# Mutating a nanobody against a Massilia DUF2442 protein

The target is a DUF2442 domain-containing protein from unclassified Massilia.

Target sequence: MIGIFLKSAKVTSINSYGFWIQCGEEELYLPFVEFPWFEHATVPQICKVRYVSSTRLYWPDLDLDFTLESLRNPVASPNSTFHYDC

Starting nanobody, numbered sequentially: QVQLQESGGGLVQPGGSLRLSCAASGDISGDYVMGWYRQAPGHQRELVAVKRTGSYVYYTESVKGRFTISRDNARKMVYLQMNSLKPEDTAVYYCNARILYGSGGRRSLDNYWGQGTQVTVSS

Modelled complex:
Amino acid sequence: MIGIFLKSAKVTSINSYGFWIQCGEEELYLPFVEFPWFEHATVPQICKVRYVSSTRLYWPDLDLDFTLESLRNPVASPNSTFHYDC
Amino acid sequence: QVQLQESGGGLVQPGGSLRLSCAASGDISGDYVMGWYRQAPGHQRELVAVKRTGSYVYYTESVKGRFTISRDNARKMVYLQMNSLKPEDTAVYYCNARILYGSGGRRSLDNYWGQGTQVTVSS
């Protein structure tokens, strides 16, 4: 299994409106108005996140198991290289 | 499996109005949130409005007082009434639904987008 070569996931900033998460070289913004399931979570609950596969993040204290794709906005540009995630 | 279909876009003069509709097909029961986003050429897609369960609504600052989001839960519809339209409102408007599913443990998220509908405000 080569999942150990996947980048780590780290919450880098959190405020009353949402949080930023660094997923390897990709940075995502998750505002609470768009992802309300985090709105009443504590900082430790939000910050405790890890990859469970090359494309899935898990918040164990919230029991949330989300794909990176479900967190992204649609990309119009075909500049895609999946090397971002791996 | 959910599909979203937008309608109601078009060409309108400044100060005019349009009403966008989004029909959801498939199973959207459960914990979900729906909203409208827009993307102009050369710009990032931005959130316009979100309607959550209950009375909570969110509008981005540039549309407050001009746009109104509403839902018809029985018909699985969400609407965006756009009044006092300005040239800067010109964009492709996308319907979005985020649905949290699963029970008794891990919950997973489905994130659905429509194909978009063009709104053009030109003098």
């Amino acid at each position: 299994m080569i999942g150990i070569f996947l980048k780590s996931a780290k919450v880098t900033s959190i405020n009353s409106y949402g949080f930023w998460i660094q997923c390897g070289e990709e940075e995502l913004y998750l505002p609470f108005v768009e992802f309300p399931w985090f709105e009443h979570a504590t900082v430790p609950q939000i910050c405790k996140v890890r990859y469970v596969s090359s494309t899935r993040l898990y918040w164990p204290d919230l029991d949330l198991d989300f794909t990176l794709e479900s967190l992204r906005n649609p990309v119009a540009s075909p500049n895609s290289t999946f090397h971002y995630d791996c | 499996q959910v599909q979203l279909q937008e309608s109601g876009g078009g060409l309108v003069q400044p100060g005019g109005s349009l009403r966008l509709s989004c029909a959801a097909s498939g199973d959207i029961s459960g914990d979900y949130v729906m909203g409208w986003y827009r993307q102009a050429p050369g710009h990032q897609r931005e959130l316009v409005a979100v309607k959550r369960t209950g009375s909570y609504v969110y509008y981005t600052e540039s549309v407050k007082g001009r746009f109104t989001i509403s839902r018809d839960n029985a018909r699985k519809m969400v609407y965006l009434q756009m009044n006092s339209l300005k040239p800067e409102d010109t964009a492709v408007y996308y319907c979005n639904a985020r649905i949290l599913y699963g029970s008794g443990g891990r919950r997973s998220l489905d994130n659905y987008w429509g194909q978009g509908t063009q709104v053009t405000v030109s003098s």

Every structure here, and every gain, loss or tie, is a computational estimate rather than a measurement.

## Arginine 52 to tyrosine, threonine 53 to serine, arginine 107 to isoleucine

Q: How does this nanobody mutant compare with the starting design?

A: It is predicted to bind better and becomes the baseline. In CDR2, Tyr52 keeps arginine's contact with target Pro36 and adds packing and a hydrogen bond to target Trp37. Ser53, like threonine, makes no lasting contact. In CDR3, Ile107 retains the backbone hydrogen bonds to target Asp63 and Asp65 while adding hydrophobic contact with target Leu64. Less charged side chains may suit these nonpolar patches.

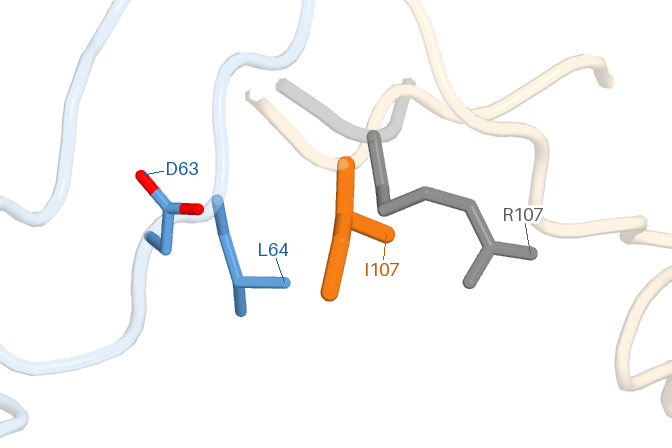
Arginine 107 to isoleucine near target Asp63 and Leu64, with the old side chain gray, the new orange and the target blue. In every panel, a dashed line is a polar contact in that particular model; some don't hold up in repeat predictions, and the text doesn't count them.

## Tyrosine 52 to lysine, arginine 106 to serine, isoleucine 107 to leucine

Q: What happens when a positive charge moves from CDR3 to CDR2?

A: Predicted binding is far worse, with no reliable placement. Serine cannot reproduce Arg106's salt bridge to target Asp65, and lysine lacks the ring that lay against target Pro36 and Trp37.

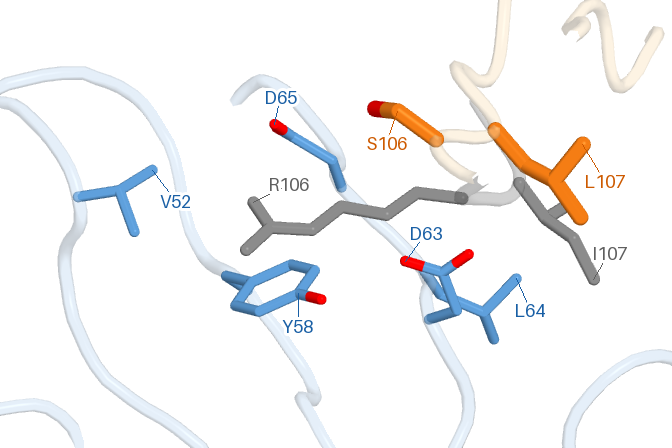
Isoleucine 107 to leucine and arginine 106 to serine, near target Tyr58, Leu64 and Asp65.

## Tyrosine 52 to aspartate, tyrosine 58 to leucine, leucine 100 to arginine

Q: How do charges fare at these packing positions?

A: The calculation strongly disfavors the mutant, leaving its position uncertain. Binder Tyr58 rested on target Val33, and CDR3's Leu100 on target Trp37 and Phe66. Burying charges at 52 and 100 is probably costly.

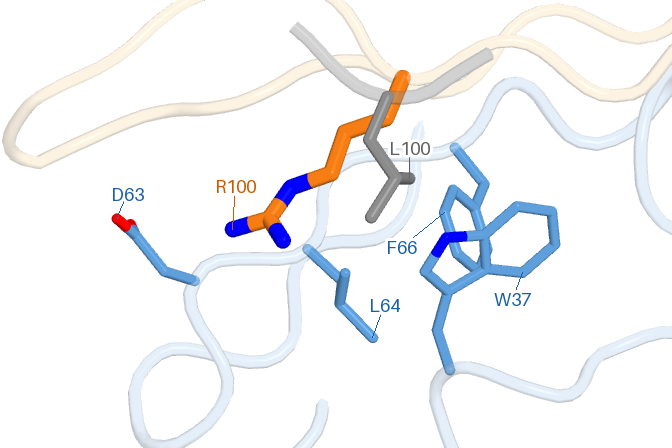
Leucine 100 to arginine, near target Trp37 and Phe66.

## Aspartate 31 to isoleucine, valine 33 to tyrosine, valine 57 to isoleucine, arginine 106 to isoleucine

Q: What does a more hydrophobic surface do?

A: The modelled interface deteriorates sharply, and the nanobody shifts. In CDR1, Ile31 loses aspartate's hydrogen bond to target Trp37, while Tyr33 meets target Glu34 instead of Pro36 and Trp37. Ile106 trades the salt bridge for packing against target Arg56. Position 57 stays disengaged.

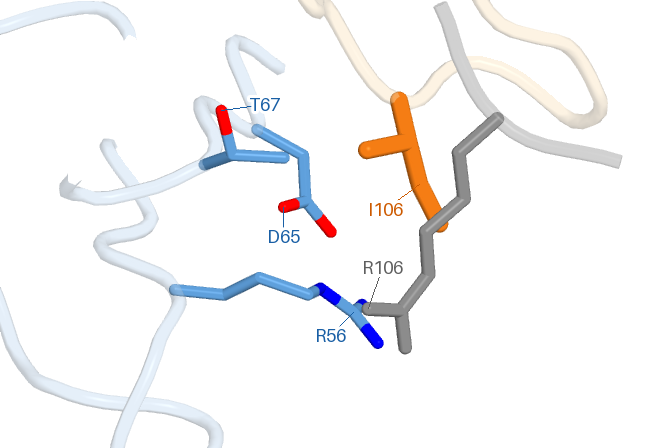
Arginine 106 to isoleucine near target Arg56 and Asp65, with the old binder overlaid on the new pose.

## Tyrosine 56 to tryptophan, valine 57 to proline, tyrosine 58 to tryptophan, serine 108 to aspartate

Q: What comes of larger CDR2 rings and an acid in CDR3?

A: The mutant underperforms in silico. Trp56 loses tyrosine's packing and its hydrogen bonds to target Glu39 and the Phe32 backbone. Trp58 still touches target Val33. Asp108 swaps a hydrogen bond to target Asp65's backbone for a salt bridge with target Arg56. Pro57 makes no lasting contact but may constrain the loop.

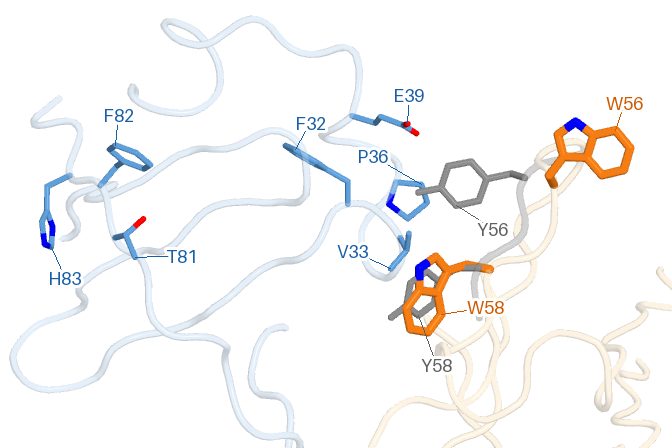
Tyrosine 56 to tryptophan and tyrosine 58 to tryptophan, near target Phe32, Val33 and Glu39.

## Tyrosine 32 to histidine, tyrosine 56 to serine, valine 57 to threonine, arginine 98 to lysine

Q: How does this mostly smaller set fare?

A: Predicted binding is about unchanged, so the baseline stays. The nanobody shifts, and His32, Ser56 and Thr57 make no lasting contact. In CDR3, Lys98 keeps arginine's packing on target Phe35 and Trp37 but drops its bonds to target Glu34 and Asn73. Those bonds and binder Tyr56's contacts therefore seem dispensable.

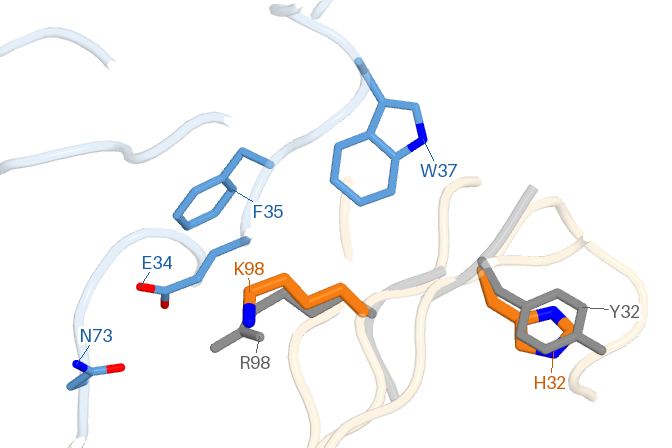
Arginine 98 to lysine and tyrosine 32 to histidine, near target Glu34, Phe35 and Trp37.

## Tyrosine 32 to isoleucine, tyrosine 52 to phenylalanine, tyrosine 58 to arginine, leucine 109 to isoleucine

Q: What follows from reshaping these side chains?

A: The mutant is predicted to bind much worse, with no convincing arrangement. Leu109 nestled among target Phe35, Trp37, Phe66 and Ser70, where different branching may fit poorly. Phe52 also lacks tyrosine's hydrogen-bonding hydroxyl.

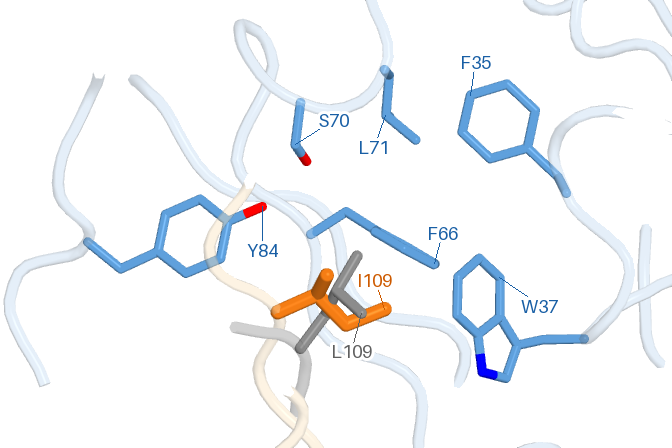
Leucine 109 to isoleucine, near target Phe35, Trp37 and Phe66.

## Aspartate 31 to glutamate, valine 57 to asparagine, tyrosine 58 to asparagine, serine 108 to glycine

Q: How does the calculation treat this more polar CDR2?

A: It strongly disfavors the mutant and finds no dependable placement. Asn58 offers target Val33 little nonpolar surface, Gly108 lacks serine's hydroxyl, and the longer Glu31 may misalign with target Trp37.

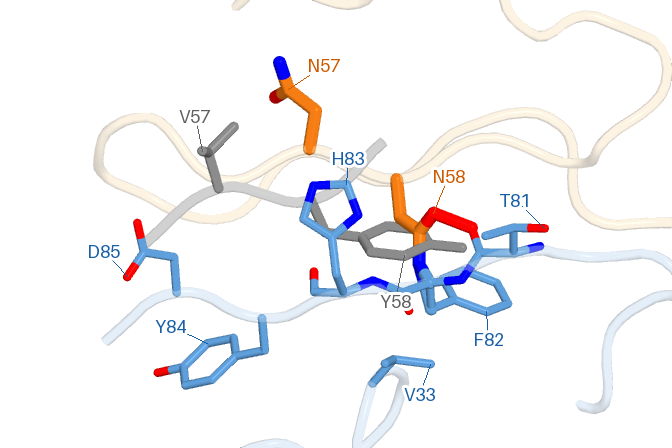
Tyrosine 58 to asparagine and valine 57 to asparagine, near target Val33 and Tyr84.

## Tyrosine 56 to arginine, valine 57 to threonine, tyrosine 58 to leucine, arginine 106 to tyrosine

Q: What if arginine and tyrosine trade places amid other CDR2 changes?

A: Predicted binding diminishes greatly. Arg56 on the binder pairs with target Glu39, while Thr57 and Leu58 engage the target's tail, from Phe82 to Asp85. However, Tyr106 cannot form the salt bridge, and binder Asn111 releases target Ser70. Contacts with a possibly flexible tail may be poor compensation.

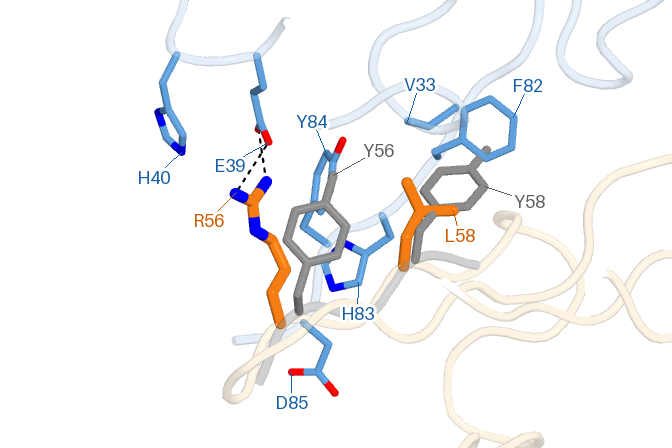
Tyrosine 56 to arginine and tyrosine 58 to leucine, near target Val33, Glu39 and Tyr84.

## Valine 33 to tyrosine, valine 50 to tyrosine, isoleucine 107 to lysine

Q: What does extra bulk do here?

A: The modelled interface deteriorates badly. The mutated positions keep their partners, with Tyr50 only grazing target Val33. Yet the nanobody shifts, and its Asp31 and Tyr52 lose their hydrogen bonds to target Trp37, perhaps through crowding.

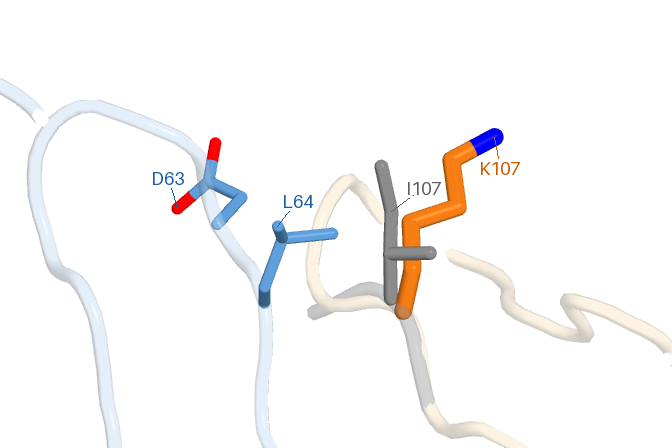
Isoleucine 107 to lysine, near target Asp63 and Leu64.

## Aspartate 31 to phenylalanine, tyrosine 32 to methionine, arginine 106 to tryptophan

Q: How do aromatic rings compare with these charges?

A: The mutant underperforms severely in silico, without a trustworthy placement. Phe31 cannot replace aspartate's hydrogen bond to target Trp37, nor Trp106 the salt bridge to target Asp65. Binder Tyr32 had little contact to lose.

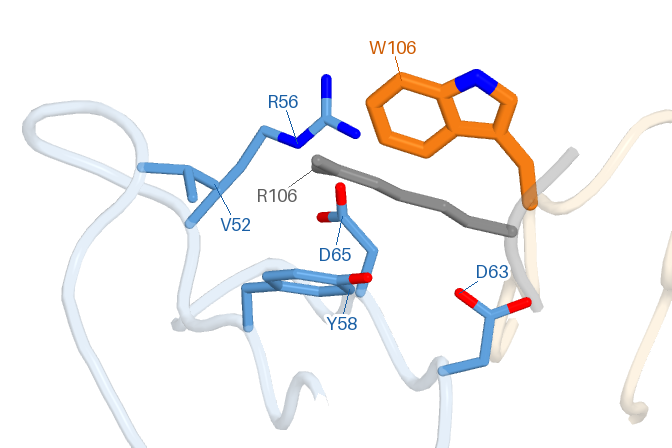
Arginine 106 to tryptophan, overlaid on the baseline pose near target Tyr58 and Asp65.

## Valine 50 to isoleucine, leucine 100 to tryptophan, arginine 106 to tyrosine, leucine 109 to valine

Q: What happens when one leucine grows and another shrinks?

A: Predicted binding falls steeply, and the arrangement is uncertain. Trp100 may crowd target Trp37 and Phe66, while Val109 may leave a gap beside them. The positive charge at 106 is also gone.

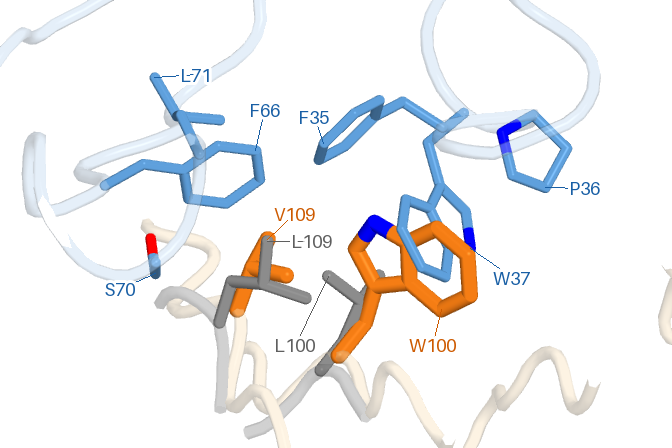
Leucine 109 to valine and leucine 100 to tryptophan, overlaid on the baseline pose near target Trp37 and Phe66.

## Tyrosine 59 to leucine, arginine 98 to glycine, leucine 109 to tyrosine

Q: How does shifting bulk within CDR3 play out?

A: The calculation heavily disfavors it and cannot place the nanobody reliably. Gly98 has no side chain to lay against target Phe35 and Trp37, and Tyr109 may be too large. Binder Tyr59 had no lasting contact.

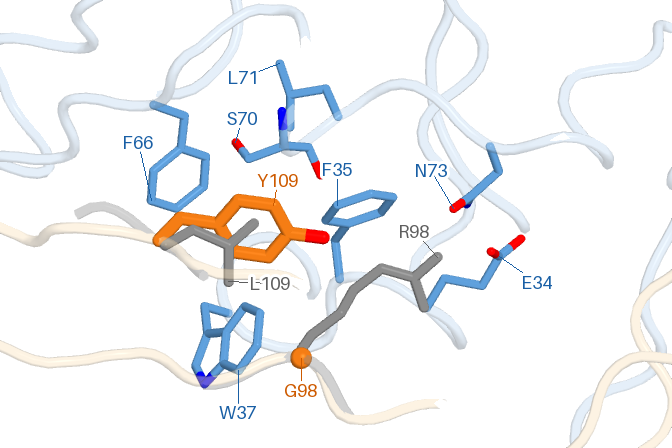
Leucine 109 to tyrosine and arginine 98 to glycine, overlaid on the baseline pose near target Phe35 and Trp37.

## Arginine 98 to histidine, arginine 106 to tryptophan, serine 108 to arginine, leucine 109 to methionine

Q: What does rearranging CDR3's charges do?

A: It is predicted to diminish binding drastically, leaving no credible arrangement. His98 lacks arginine's reach, Trp106 lacks its charge, and Arg108 may repel target Arg56.

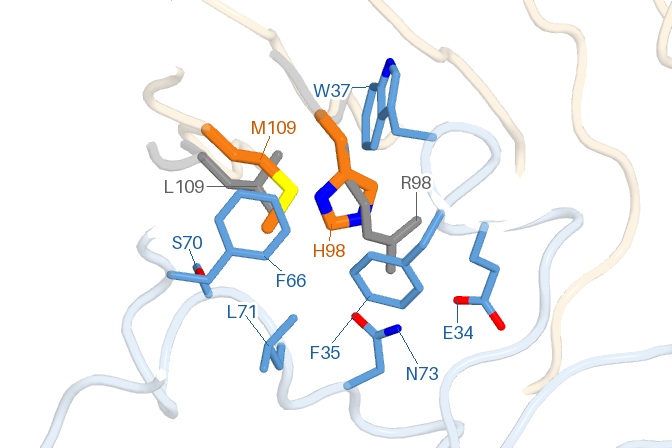
Leucine 109 to methionine and arginine 98 to histidine, overlaid on the baseline pose near target Phe35 and Trp37.

## Tyrosine 56 to serine, valine 57 to threonine, arginine 106 to lysine, serine 108 to phenylalanine

Q: How does a slimmer CDR2 combine with a new CDR3 ring?

A: The calculation finds little difference, and the baseline stands. Lys106 preserves the salt bridge and the packing on target Tyr58, suggesting either positive residue serves. Phe108 replaces serine's hydrogen bond with packing on target Arg56 and Asp65, while Ser56 and Thr57 stay disengaged.

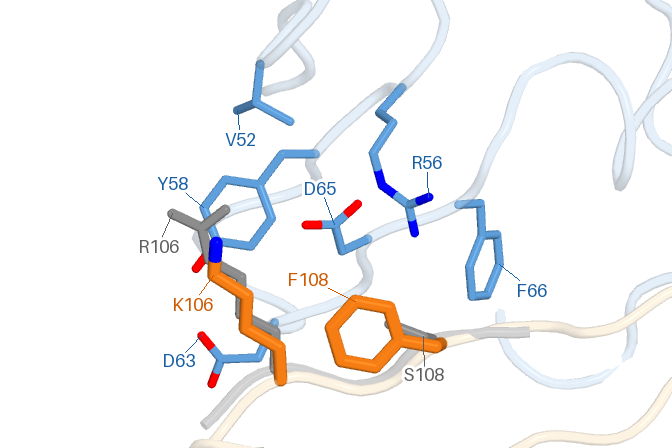
Arginine 106 to lysine and serine 108 to phenylalanine, near target Arg56, Tyr58 and Asp65.

## Aspartate 31 to phenylalanine, tyrosine 52 to arginine, tyrosine 56 to methionine, isoleucine 107 to histidine

Q: What happens when arginine returns to 52 in this company?

A: The mutant is predicted to bind far worse. Arg52 gains a salt bridge with target Glu39, but both it and Phe31 lose hold of target Trp37. Met56 disengages, and His107 keeps the backbone bonds without packing on target Leu64.

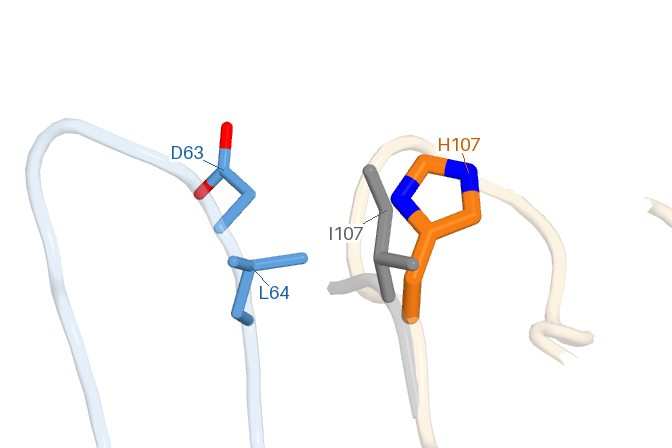
Isoleucine 107 to histidine, near target Asp63 and Leu64.

## Tyrosine 52 to phenylalanine, tyrosine 58 to asparagine, leucine 100 to glutamate, isoleucine 107 to methionine

Q: How does this redistribution of polar groups fare?

A: It underperforms greatly in silico, with no dependable placement. Glu100 probably suits target Trp37 and Phe66 poorly, while binder positions 52 and 58 lose a hydroxyl and a ring, respectively.

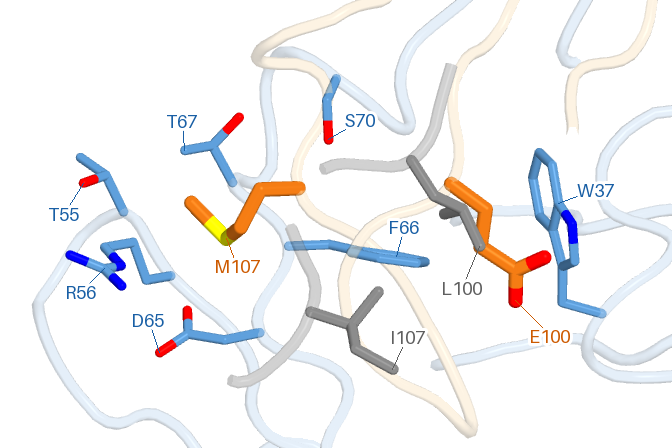
Isoleucine 107 to methionine and leucine 100 to glutamate, overlaid on the baseline pose near target Trp37, Asp65 and Phe66.

## Tyrosine 52 to glycine, tyrosine 59 to glutamine, arginine 98 to glutamine, glycine 105 to lysine

Q: What do glycine and glutamine bring to these sites?

A: Predicted binding is much worse, and the placement doubtful. Gly52 and Gln98 plausibly weaken the grip around target Trp37. Gly105 only brushed target Asp63, so lysine's effect there is unclear.

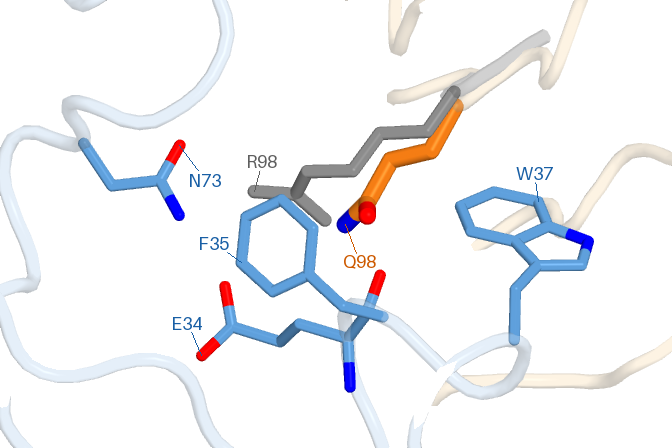
Arginine 98 to glutamine, overlaid on the baseline pose near target Glu34, Phe35 and Trp37.

## Serine 55 to glycine, tyrosine 56 to serine, arginine 98 to lysine, serine 108 to phenylalanine

Q: How do three familiar mutations combine with a glycine?

A: The modelled interface improves, making this the new baseline. Lys98 again lies against target Phe35 and Trp37, and Phe108 against target Arg56 and Asp65. Tyr52's hydrogen bond moves from target Trp37 to the target Val33 backbone. Neither Gly55 nor Ser56 makes lasting contact. Similar contacts appeared in the tied mutants, so they do not explain the gain, and no single mutation can be credited.

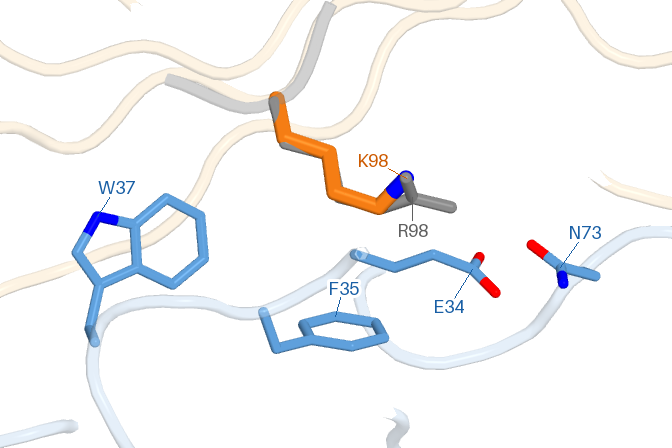
Arginine 98 to lysine, near target Glu34, Phe35, Trp37 and Asn73.

## The resulting design

This last mutant is the best overall, with a confidently modelled interface and better predicted binding than the start. It carries Tyr52, Ser53, Gly55, Ser56, Lys98, Ile107 and Phe108.

Final sequence: QVQLQESGGGLVQPGGSLRLSCAASGDISGDYVMGWYRQAPGHQRELVAVKYSGGSVYYTESVKGRFTISRDNARKMVYLQMNSLKPEDTAVYYCNAKILYGSGGRIFLDNYWGQGTQVTVSS

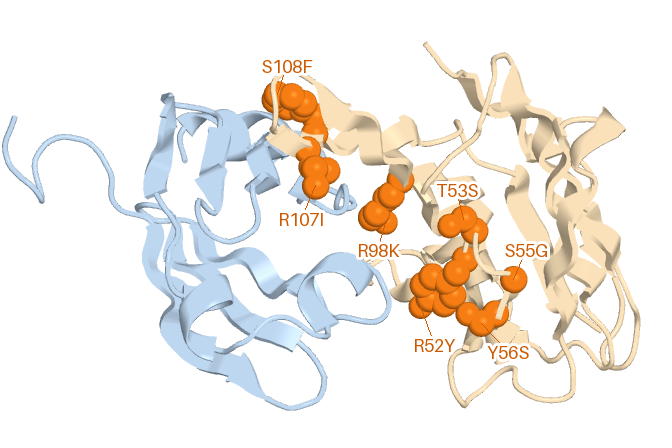
The final complex, with the target pale blue, the binder pale orange and side chains differing from the start as orange spheres.

## What this target wants

Because mutations came in groups, these preferences are inferences. Around target Phe35, Pro36, Trp37 and Phe66, the predictions favor close nonpolar packing from binder Val33, Leu100 and Leu109, with lysine or arginine at 98 and a hydrogen bond from Asp31. They also favor binder tyrosines at 52 and 58 against target Val33.

Along the target strand from Asp63 to Asp65, they favor backbone pairing through Ile107 and a positive charge at 106, with room for phenylalanine at 108. Binder position 56 can be small.

The predictions argue against charging position 100, reshaping Leu109, enlarging binder Val33, replacing Tyr52 or neutralizing position 106. New salt bridges elsewhere do not rescue the mutants that form them.